# An antibody Fv against a DinB family protein

The site on this DinB family protein from a Chloroflexota bacterium posed a mixed chemical problem. An aspartate-rich loop ran beside helices bearing leucine, alanine and tryptophan, so a binder had to accommodate negative charge, exposed backbone and nonpolar surface at once. All structures and binding effects described here were computed, and none was measured.

Target sequence: MIADYPDAPPRLAPLLAQWDYMRDQVLERLDGLTDEELLWEPARTVLTVRRQPAGSSRPDTRGLPPTPDAVLPRTLAWSIGHLGAGSLVRADWLVGSHSLDDDDLDWPMTAAEAIPFLRDGLAAWRNGIGTMRDADLDTVGRSAYPHGLDPQLPLLDIVWWVNKELLEHATEIWYVRDLYAVAR

Starting Fv: VH: QVHLVQSGAEVKEPGSSVTVSCKASGGTKGIIIMSWVRQAPGQGLEWMGGIKTKSGKATSAQRFQGRVTFTADESTTTVYMDLSSLRSDDTAVYYCARKAIQILTVSGFLTYPLPESWGQGTLVTVSS VL: EIVMTQSPATLSLSSGERATLSCRASRSVYKYFAWYQQKPGQAPRLLIYDASKRATGFSARFAGSGSGTEFTLTISSLQSEDSAIYYCQQYFDGSQVTFGQGTKVEIK

Computed backbone of the complex, before any changes:
Amino acid sequence: MIADYPDAPPRLAPLLAQWDYMRDQVLERLDGLTDEELLWEPARTVLTVRRQPAGSSRPDTRGLPPTPDAVLPRTLAWSIGHLGAGSLVRADWLVGSHSLDDDDLDWPMTAAEAIPFLRDGLAAWRNGIGTMRDADLDTVGRSAYPHGLDPQLPLLDIVWWVNKELLEHATEIWYVRDLYAVAR
Amino acid sequence: QVHLVQSGAEVKEPGSSVTVSCKASGGTKGIIIMSWVRQAPGQGLEWMGGIKTKSGKATSAQRFQGRVTFTADESTTTVYMDLSSLRSDDTAVYYCARKAIQILTVSGFLTYPLPESWGQGTLVTVSS
Amino acid sequence: EIVMTQSPATLSLSSGERATLSCRASRSVYKYFAWYQQKPGQAPRLLIYDASKRATGFSARFAGSGSGTEFTLTISSLQSEDSAIYYCQQYFDGSQVTFGQGTKVEIK
Repeated sequence: MIADYPDAPPRLAPLLAQWDYMRDQVLERLDGLTDEELLWEPARTVLTVRRQPAGSSRPDTRGLPPTPDAVLPRTLAWSIGHLGAGSLVRADWLVGSHSLDDDDLDWPMTAAEAIPFLRDGLAAWRNGIGTMRDADLDTVGRSAYPHGLDPQLPLLDIVWWVNKELLEHATEIWYVRDLYAVAR
Repeated sequence: QVHLVQSGAEVKEPGSSVTVSCKASGGTKGIIIMSWVRQAPGQGLEWMGGIKTKSGKATSAQRFQGRVTFTADESTTTVYMDLSSLRSDDTAVYYCARKAIQILTVSGFLTYPLPESWGQGTLVTVSS
Repeated sequence: EIVMTQSPATLSLSSGERATLSCRASRSVYKYFAWYQQKPGQAPRLLIYDASKRATGFSARFAGSGSGTEFTLTISSLQSEDSAIYYCQQYFDGSQVTFGQGTKVEIK
């Protein structure tokens, strides 16, 4: 796996290999996804994606008053939207306009929209970091993601964090699909 | 092709407020950011801030915070710049400028910027 | 705030000469850097974006270069229609844009 990246900076190569493996796994495991499964609620109270009165499709938010620290299960729509939107916004801050945030995006509510949304978001990030040289990995200010904590982090740490997000939410997606399969 | 038309010139008293409008024709695709730049007579360009027209999220340059407000009416594709507590050094030509960020979904690419469009400018004169 | 400093303030050259305009940023802005051209009585026009990419409608005589903190605009063969004020701009953080003070280019 790492041997397939002879031209990548040595510090980046294992992170690219991990990303590419997990990307392929999560996309493969979405085969056969239906709209019913995408929006299936694994519990009475969930975080999902909802149509707003003005016509946009937006994720539920968590940990807000009056229910701080609430940890709720997510629908596949939420987890797919989170990964796709997050990856796209971070790619924009790496090589794009530096102007996007996830409030600018409609999160998909159909399988036909969700799968390309995820694939394209993951690809945007991958294509962006794939152009980075070793010296780029030590630069700061390559992210000002909405909560503002990233501006002092080296790019290498940001790539590590973005990999962690993919791993975390990919396993969430797999688990919810498994639950759906046995609950039906 | 996007065309921006601004409201007409204004003469104002010190201490008053002004509203300059900027109406876009065409182009509702992508994420639209409308920026405001002013230019005092014989001076350079000064960025004032901008607004994302769909969300209404606005940012102002620090020197104008507390005095400038940006709003957007998506139904008429018009944005407004309100500048209060006017003084003689606010005499300037005020420009709006439009940037659109288009998300390409065909090949997994993120975006590339659309060409920037500028309004014709609005002269605001603050009499002494 | 990122300060953009242009030099020279005025560049007076004969038609056909090479013009070189410089702009320095107070911190790295990577490639999030633009040049604008403004003629009297007109709105500014985007000339160069992403440090080196030429906007539609400008000839190959205009070239932008640089990255980080040092940027250059070159006009390879100055023509009368190039007489204008040129502004550099950083947009590293799209919510905190700044312009340089301008370089006036004039034909003798």

Binder residues are marked HC (heavy chain) or LC (light chain), and unmarked residues belong to the target. Numbering is sequential along each chain and follows no antibody scheme.

## The acidic loop and the heavy chain

In trial 1, binding with HC K52Q was predicted to worsen sharply. The CDR-H2 lysine had formed salt bridges with D101 and D104 and hydrogen-bonded to the S99 backbone. The variant had no reliable pose. Glutamine can donate hydrogen bonds but is neutral, so the missing charge was the probable cause.

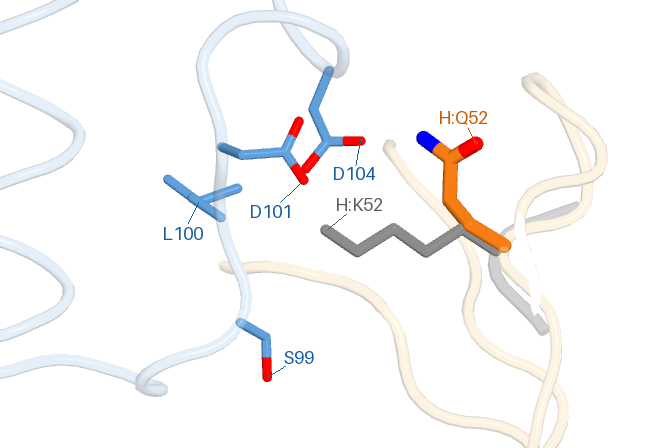
HC K52Q overlaid on the earlier pose near S99, D101 and D104, with the old side chain gray, the new one orange and target residues blue. Only one of the repeated predictions is pictured each time, with dashes for its possible hydrogen bonds; the text counts only contacts that most of the models share.

HC I101D, in trial 2, likely disfavored complex formation strongly. This CDR-H3 isoleucine had rested against S97, S99 and L100, whereas the aspartate variant could not be placed with confidence. Trading a hydrocarbon for a carboxylate beside an acidic loop may have cost packing and added repulsion.

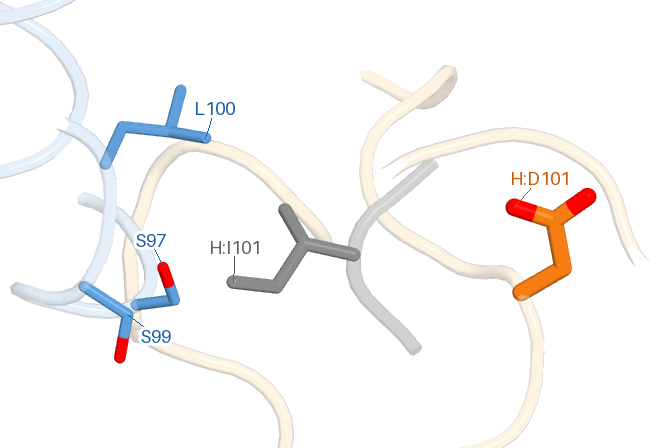
HC I101D overlaid on the earlier pose near S97, S99 and L100.

Owing to HC G108M, the modelled complex weakened greatly in trial 3. The CDR-H3 glycine had shared a backbone hydrogen bond with A124, and no dependable pose remained. Methionine perhaps crowded that close approach or restricted a turn that needed glycine's flexibility.

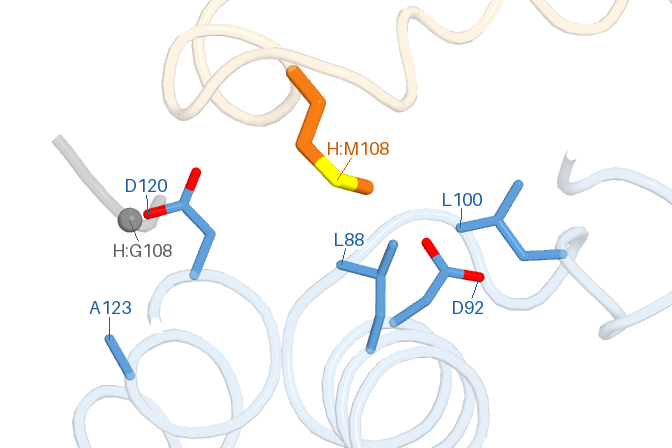
HC G108M overlaid on the earlier pose among L88, D92, L100, D120 and A123.

In silico, HC I101L lowered affinity steeply in trial 4, again leaving the pose uncertain. Leucine is as nonpolar as isoleucine, so charge could not account for both results at this position. Isoleucine's β-branched shape may have mattered, either against S97, S99 and L100 or within CDR-H3 itself.

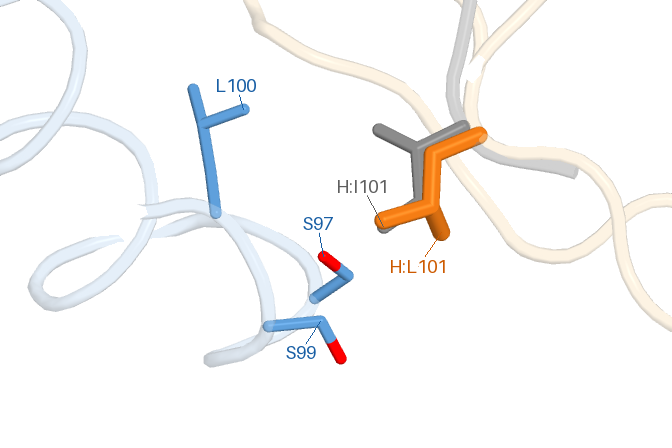
HC I101L beside S97, S99 and L100.

## The surface around H98

HC F109W, HC L110F and LC Y32E, when placed in the running best (still the starting design) in trial 5, left predicted binding about where it was. HC W109 packed on L88, A91 and A124, where phenylalanine had only grazed N127. HC F110 kept D92 and reached G96 but gave up L88 and A91. In CDR-L1, LC E32 exchanged hydrogen bonds to H98 and the L94 backbone for a salt bridge with R142. Gains and losses appeared to cancel, and the set was not kept.

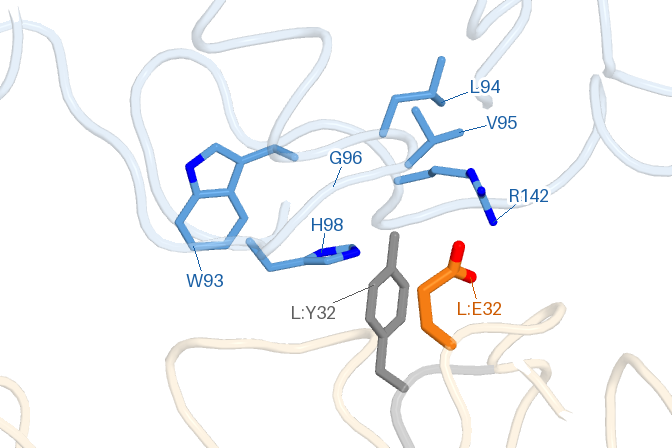
LC Y32E beside L94, H98 and R142.

In trial 6, binding with HC V106P, LC Y32W and LC Y91H was predicted to improve, and all three were carried forward. LC W32 lost the tyrosine's hydrogen bonds but packed on L94 and H98 and bonded to the G96 backbone, which suited a broad ring with an NH donor. LC H91 only brushed S97 and H98, and HC position 106 made no steady contact before or after. The pose shifted: HC F109 reached L88, HC T111 hydrogen-bonded to D92 and the S97 backbone, and HC I101 left S99 and L100. No single mutation could be credited.

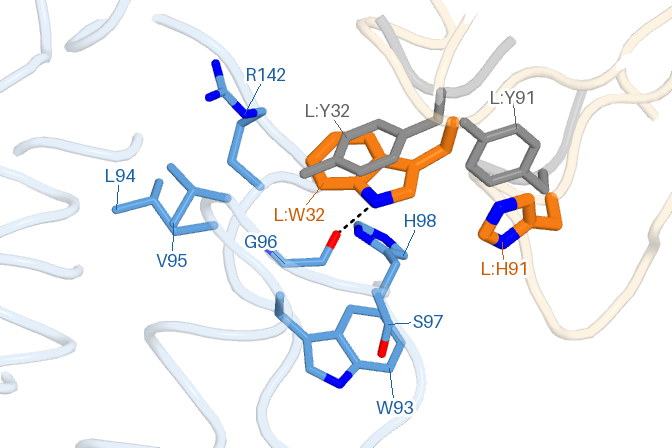
LC Y32W and LC Y91H near L94, G96, S97 and H98.

LC F92Y, in trial 7, likely disfavored complex formation. The CDR-L3 tyrosine preserved the backbone bond to H98 and the packing on H98 and G141, and added a hydrogen bond to the G141 backbone. However, HC T111 lost its bond to S97. Accommodating the hydroxyl may have cost more elsewhere than it returned, and phenylalanine stayed.

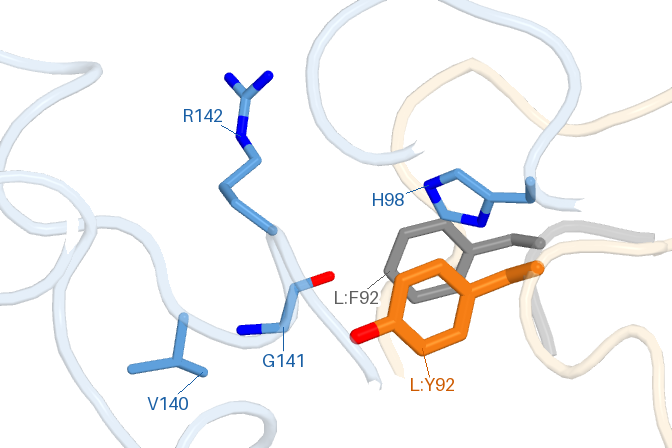
LC F92Y beside H98 and G141.

With HC I31N, HC F109Y and LC W32F, the computed complex weakened severely in trial 8 and had no trustworthy pose. HC I31 in CDR-H1 had packed on L100 and D104, HC F109 on L88, and LC W32 on L94 and H98. The mutations made the first two positions more polar and removed the donor to G96 from the third. Their separate shares of the loss were unknown.

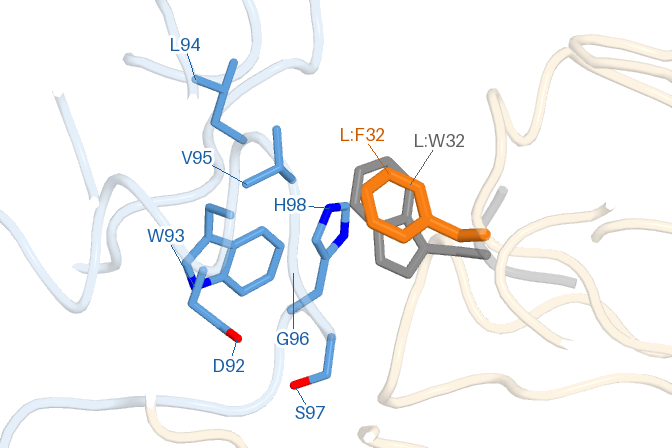
LC W32F near L94, G96 and H98.

## The helical face and its borders

In silico, LC G94P raised affinity in trial 9 and joined the running best. The CDR-L3 glycine had made no steady contact, whereas proline packed on W93. In CDR-H3, HC T105 also gained packing on D120, and HC S107 a backbone bond to it. Proline plausibly offered the indole a nonpolar partner while stiffening its own loop.

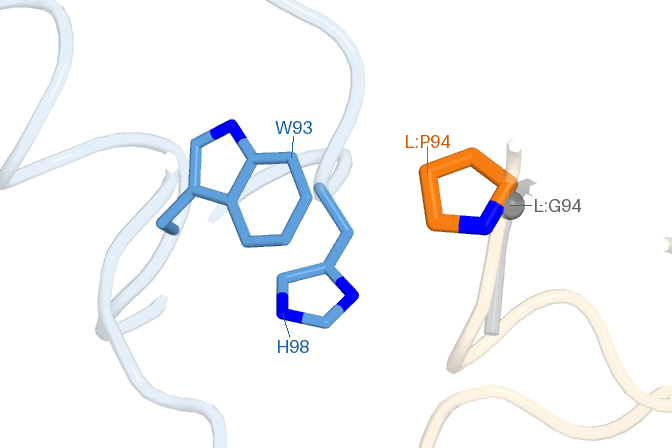
LC G94P beside W93 and H98.

HC S107G, when placed in the running best in trial 10, left predicted binding essentially unchanged. The bonds to D120 and N127 came from the binder's backbone and survived, suggesting that the serine side chain was dispensable. HC L110 gained A91 while HC T105 lost D120. Serine was retained.

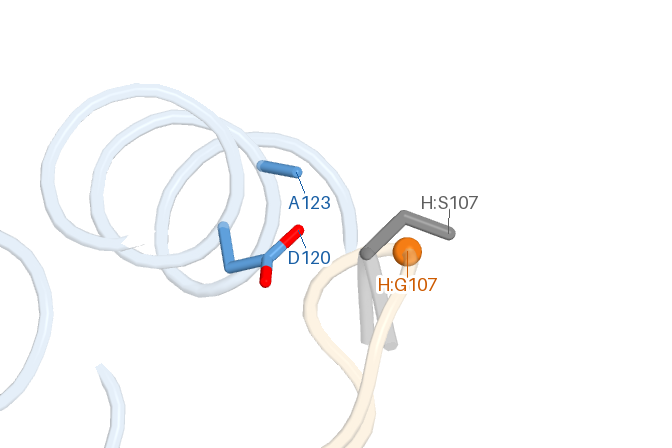
HC S107G near D120 and A123.

In trial 11, binding with HC I103L, HC T105N and HC F109Y was predicted to hold, and the set was not adopted. Leucine preserved the isoleucine's packing on L88 and L100. HC N105 lost touch with D120, and HC Y109 lay against N127 instead of L88, A91 and A124. The contacts did not explain why these losses cost so little, but tyrosine was evidently tolerable in this combination.

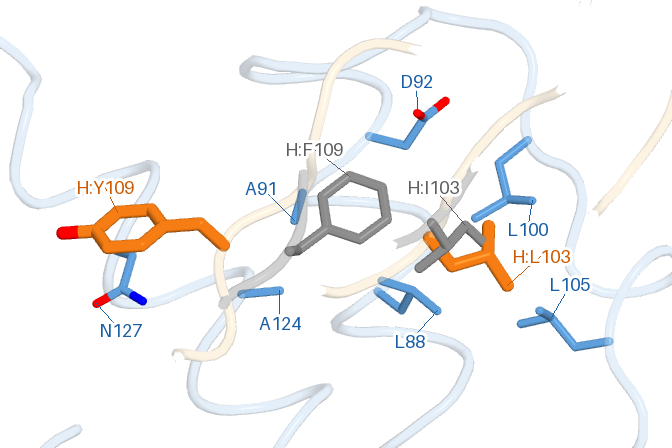
HC F109Y and HC I103L near L88, A91, L100, A124 and N127.

HC S55N, HC F109N and LC W32V, together in trial 12, likely disfavored complex formation strongly. In a shifted pose, HC N55 hydrogen-bonded to D101, where serine had skimmed D103. HC N109 lost the packing on L88, A91 and A124. LC V32 touched only V95, whereas tryptophan had spanned L94, H98 and R142 and bonded to G96. Removing two aromatic rings probably outweighed the new contacts, though neither change was tested alone.

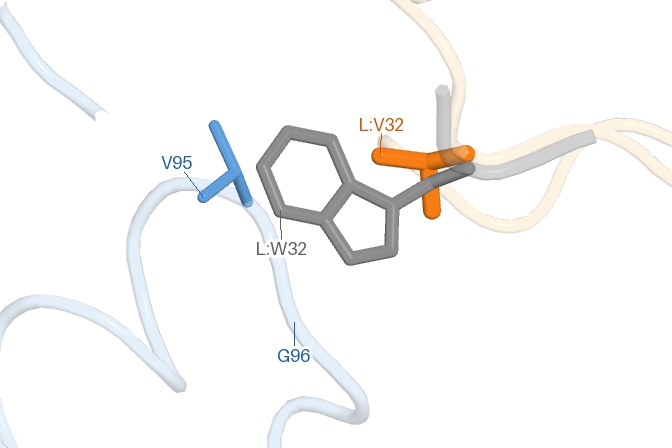
LC W32V near V95 and G96, with the old binder overlaid on the new pose.

## The rim of the interface

Owing to HC I33N, the modelled complex weakened greatly in trial 13. The CDR-H1 isoleucine had only just reached S99, and asparagine only just reached D103 in a different pose. Such slight contacts could not explain the result. Isoleucine may instead have supported the neighboring binder loops.

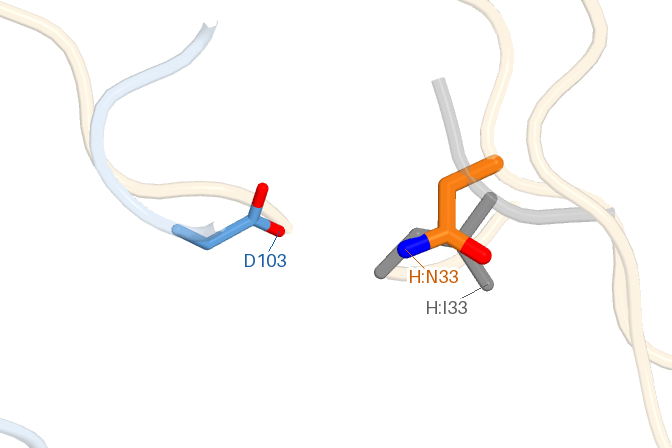
HC I33N near D103, with the old binder overlaid on the new pose.

In silico, LC Y30F raised affinity in trial 14 and was carried forward. The CDR-L1 tyrosine had packed on T139 and hydrogen-bonded to the V140 backbone. Phenylalanine gave up that bond and packed on both T139 and R142. A ring against arginine, with no hydroxyl to strip of water, may have been the better trade.

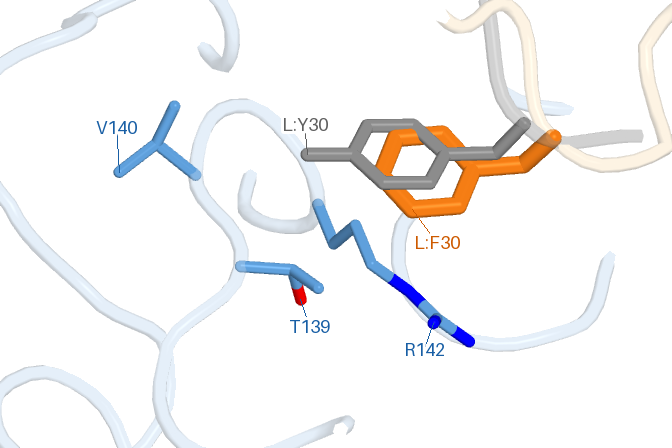
LC Y30F beside T139, V140 and R142.

HC P106G, when placed in the running best in trial 15, left predicted binding about the same. Proline had lightly touched D120, and glycine formed a backbone hydrogen bond to it. Greater flexibility possibly offset the new bond, and proline stayed.

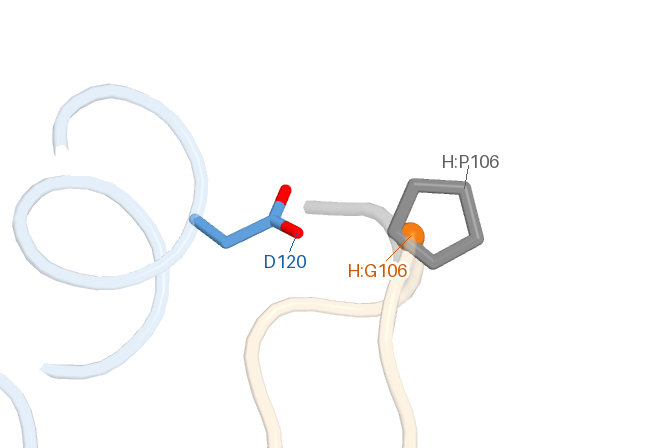
HC P106G beside D120.

In trial 16, binding with HC K29S, HC S55T and LC F92Y was predicted to hold, and none was kept. HC position 29 had no steady contact either way, while HC T55 newly grazed D103 and D104. LC Y92 kept its H98 contacts and replaced packing on G141 with a hydrogen bond to its backbone. The penalty of trial 7 did not recur, but both the background and the accompanying mutations differed.

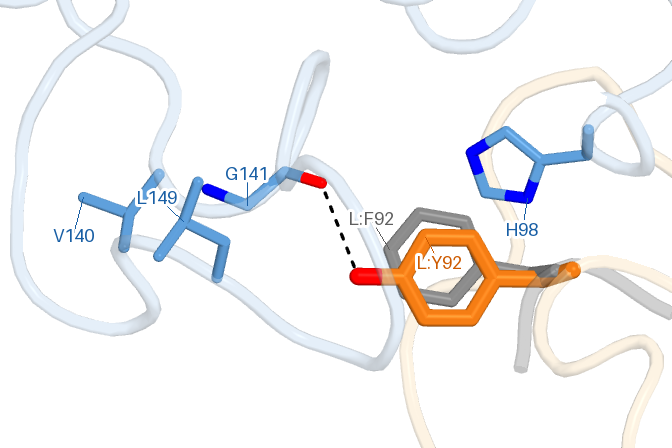
LC F92Y near H98, V140, G141 and L149.

## What the target wanted

The best design came from trial 14 and carried HC V106P with LC Y30F, Y32W, Y91H and G94P. It had a confidently modelled interface and was predicted to bind far better than the start.

Final Fv: VH: QVHLVQSGAEVKEPGSSVTVSCKASGGTKGIIIMSWVRQAPGQGLEWMGGIKTKSGKATSAQRFQGRVTFTADESTTTVYMDLSSLRSDDTAVYYCARKAIQILTPSGFLTYPLPESWGQGTLVTVSS VL: EIVMTQSPATLSLSSGERATLSCRASRSVFKWFAWYQQKPGQAPRLLIYDASKRATGFSARFAGSGSGTEFTLTISSLQSEDSAIYYCQQHFDPSQVTFGQGTKVEIK

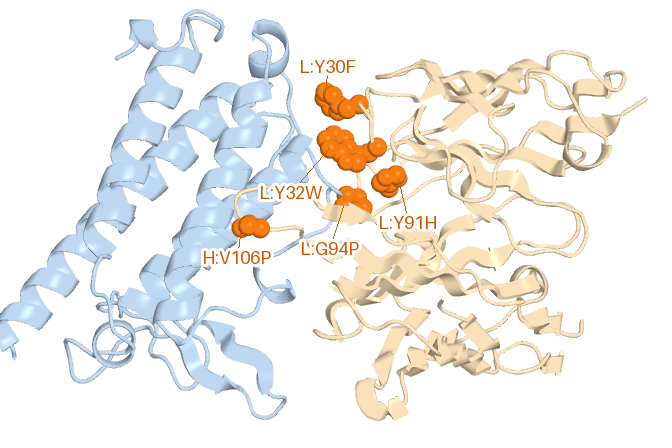
The final complex, with the target pale blue, the binder pale orange and side chains differing from the start as orange spheres.

The predictions favored positive charge against the acidic loop, where HC K52, K54 and K57 paired with D101, D103, D104 and D106. Only HC K52 was tested, and its charge appeared important. Nearby, they favored isoleucine at HC 33 and 101, and glycine at HC 108 by the helical face. HC I31 and I103 supplied nonpolar packing on L100, HC F109 covered L88, A91 and A124, and HC T111 bonded to the S97 backbone.

On the light chain, the predictions favored rings: phenylalanine at LC 30 against T139 and R142, tryptophan at LC 32 and phenylalanine at LC 92 around H98, and proline at LC 94 against W93. The support for tryptophan came only from combined mutations. HC 106 and 107 tolerated glycine.

The changes to avoid were neutralizing HC K52, enlarging HC G108, making HC I33 polar, replacing HC I101 even with leucine, and shrinking HC F109 and LC W32 together. An added hydrogen bond did not by itself predict tighter binding.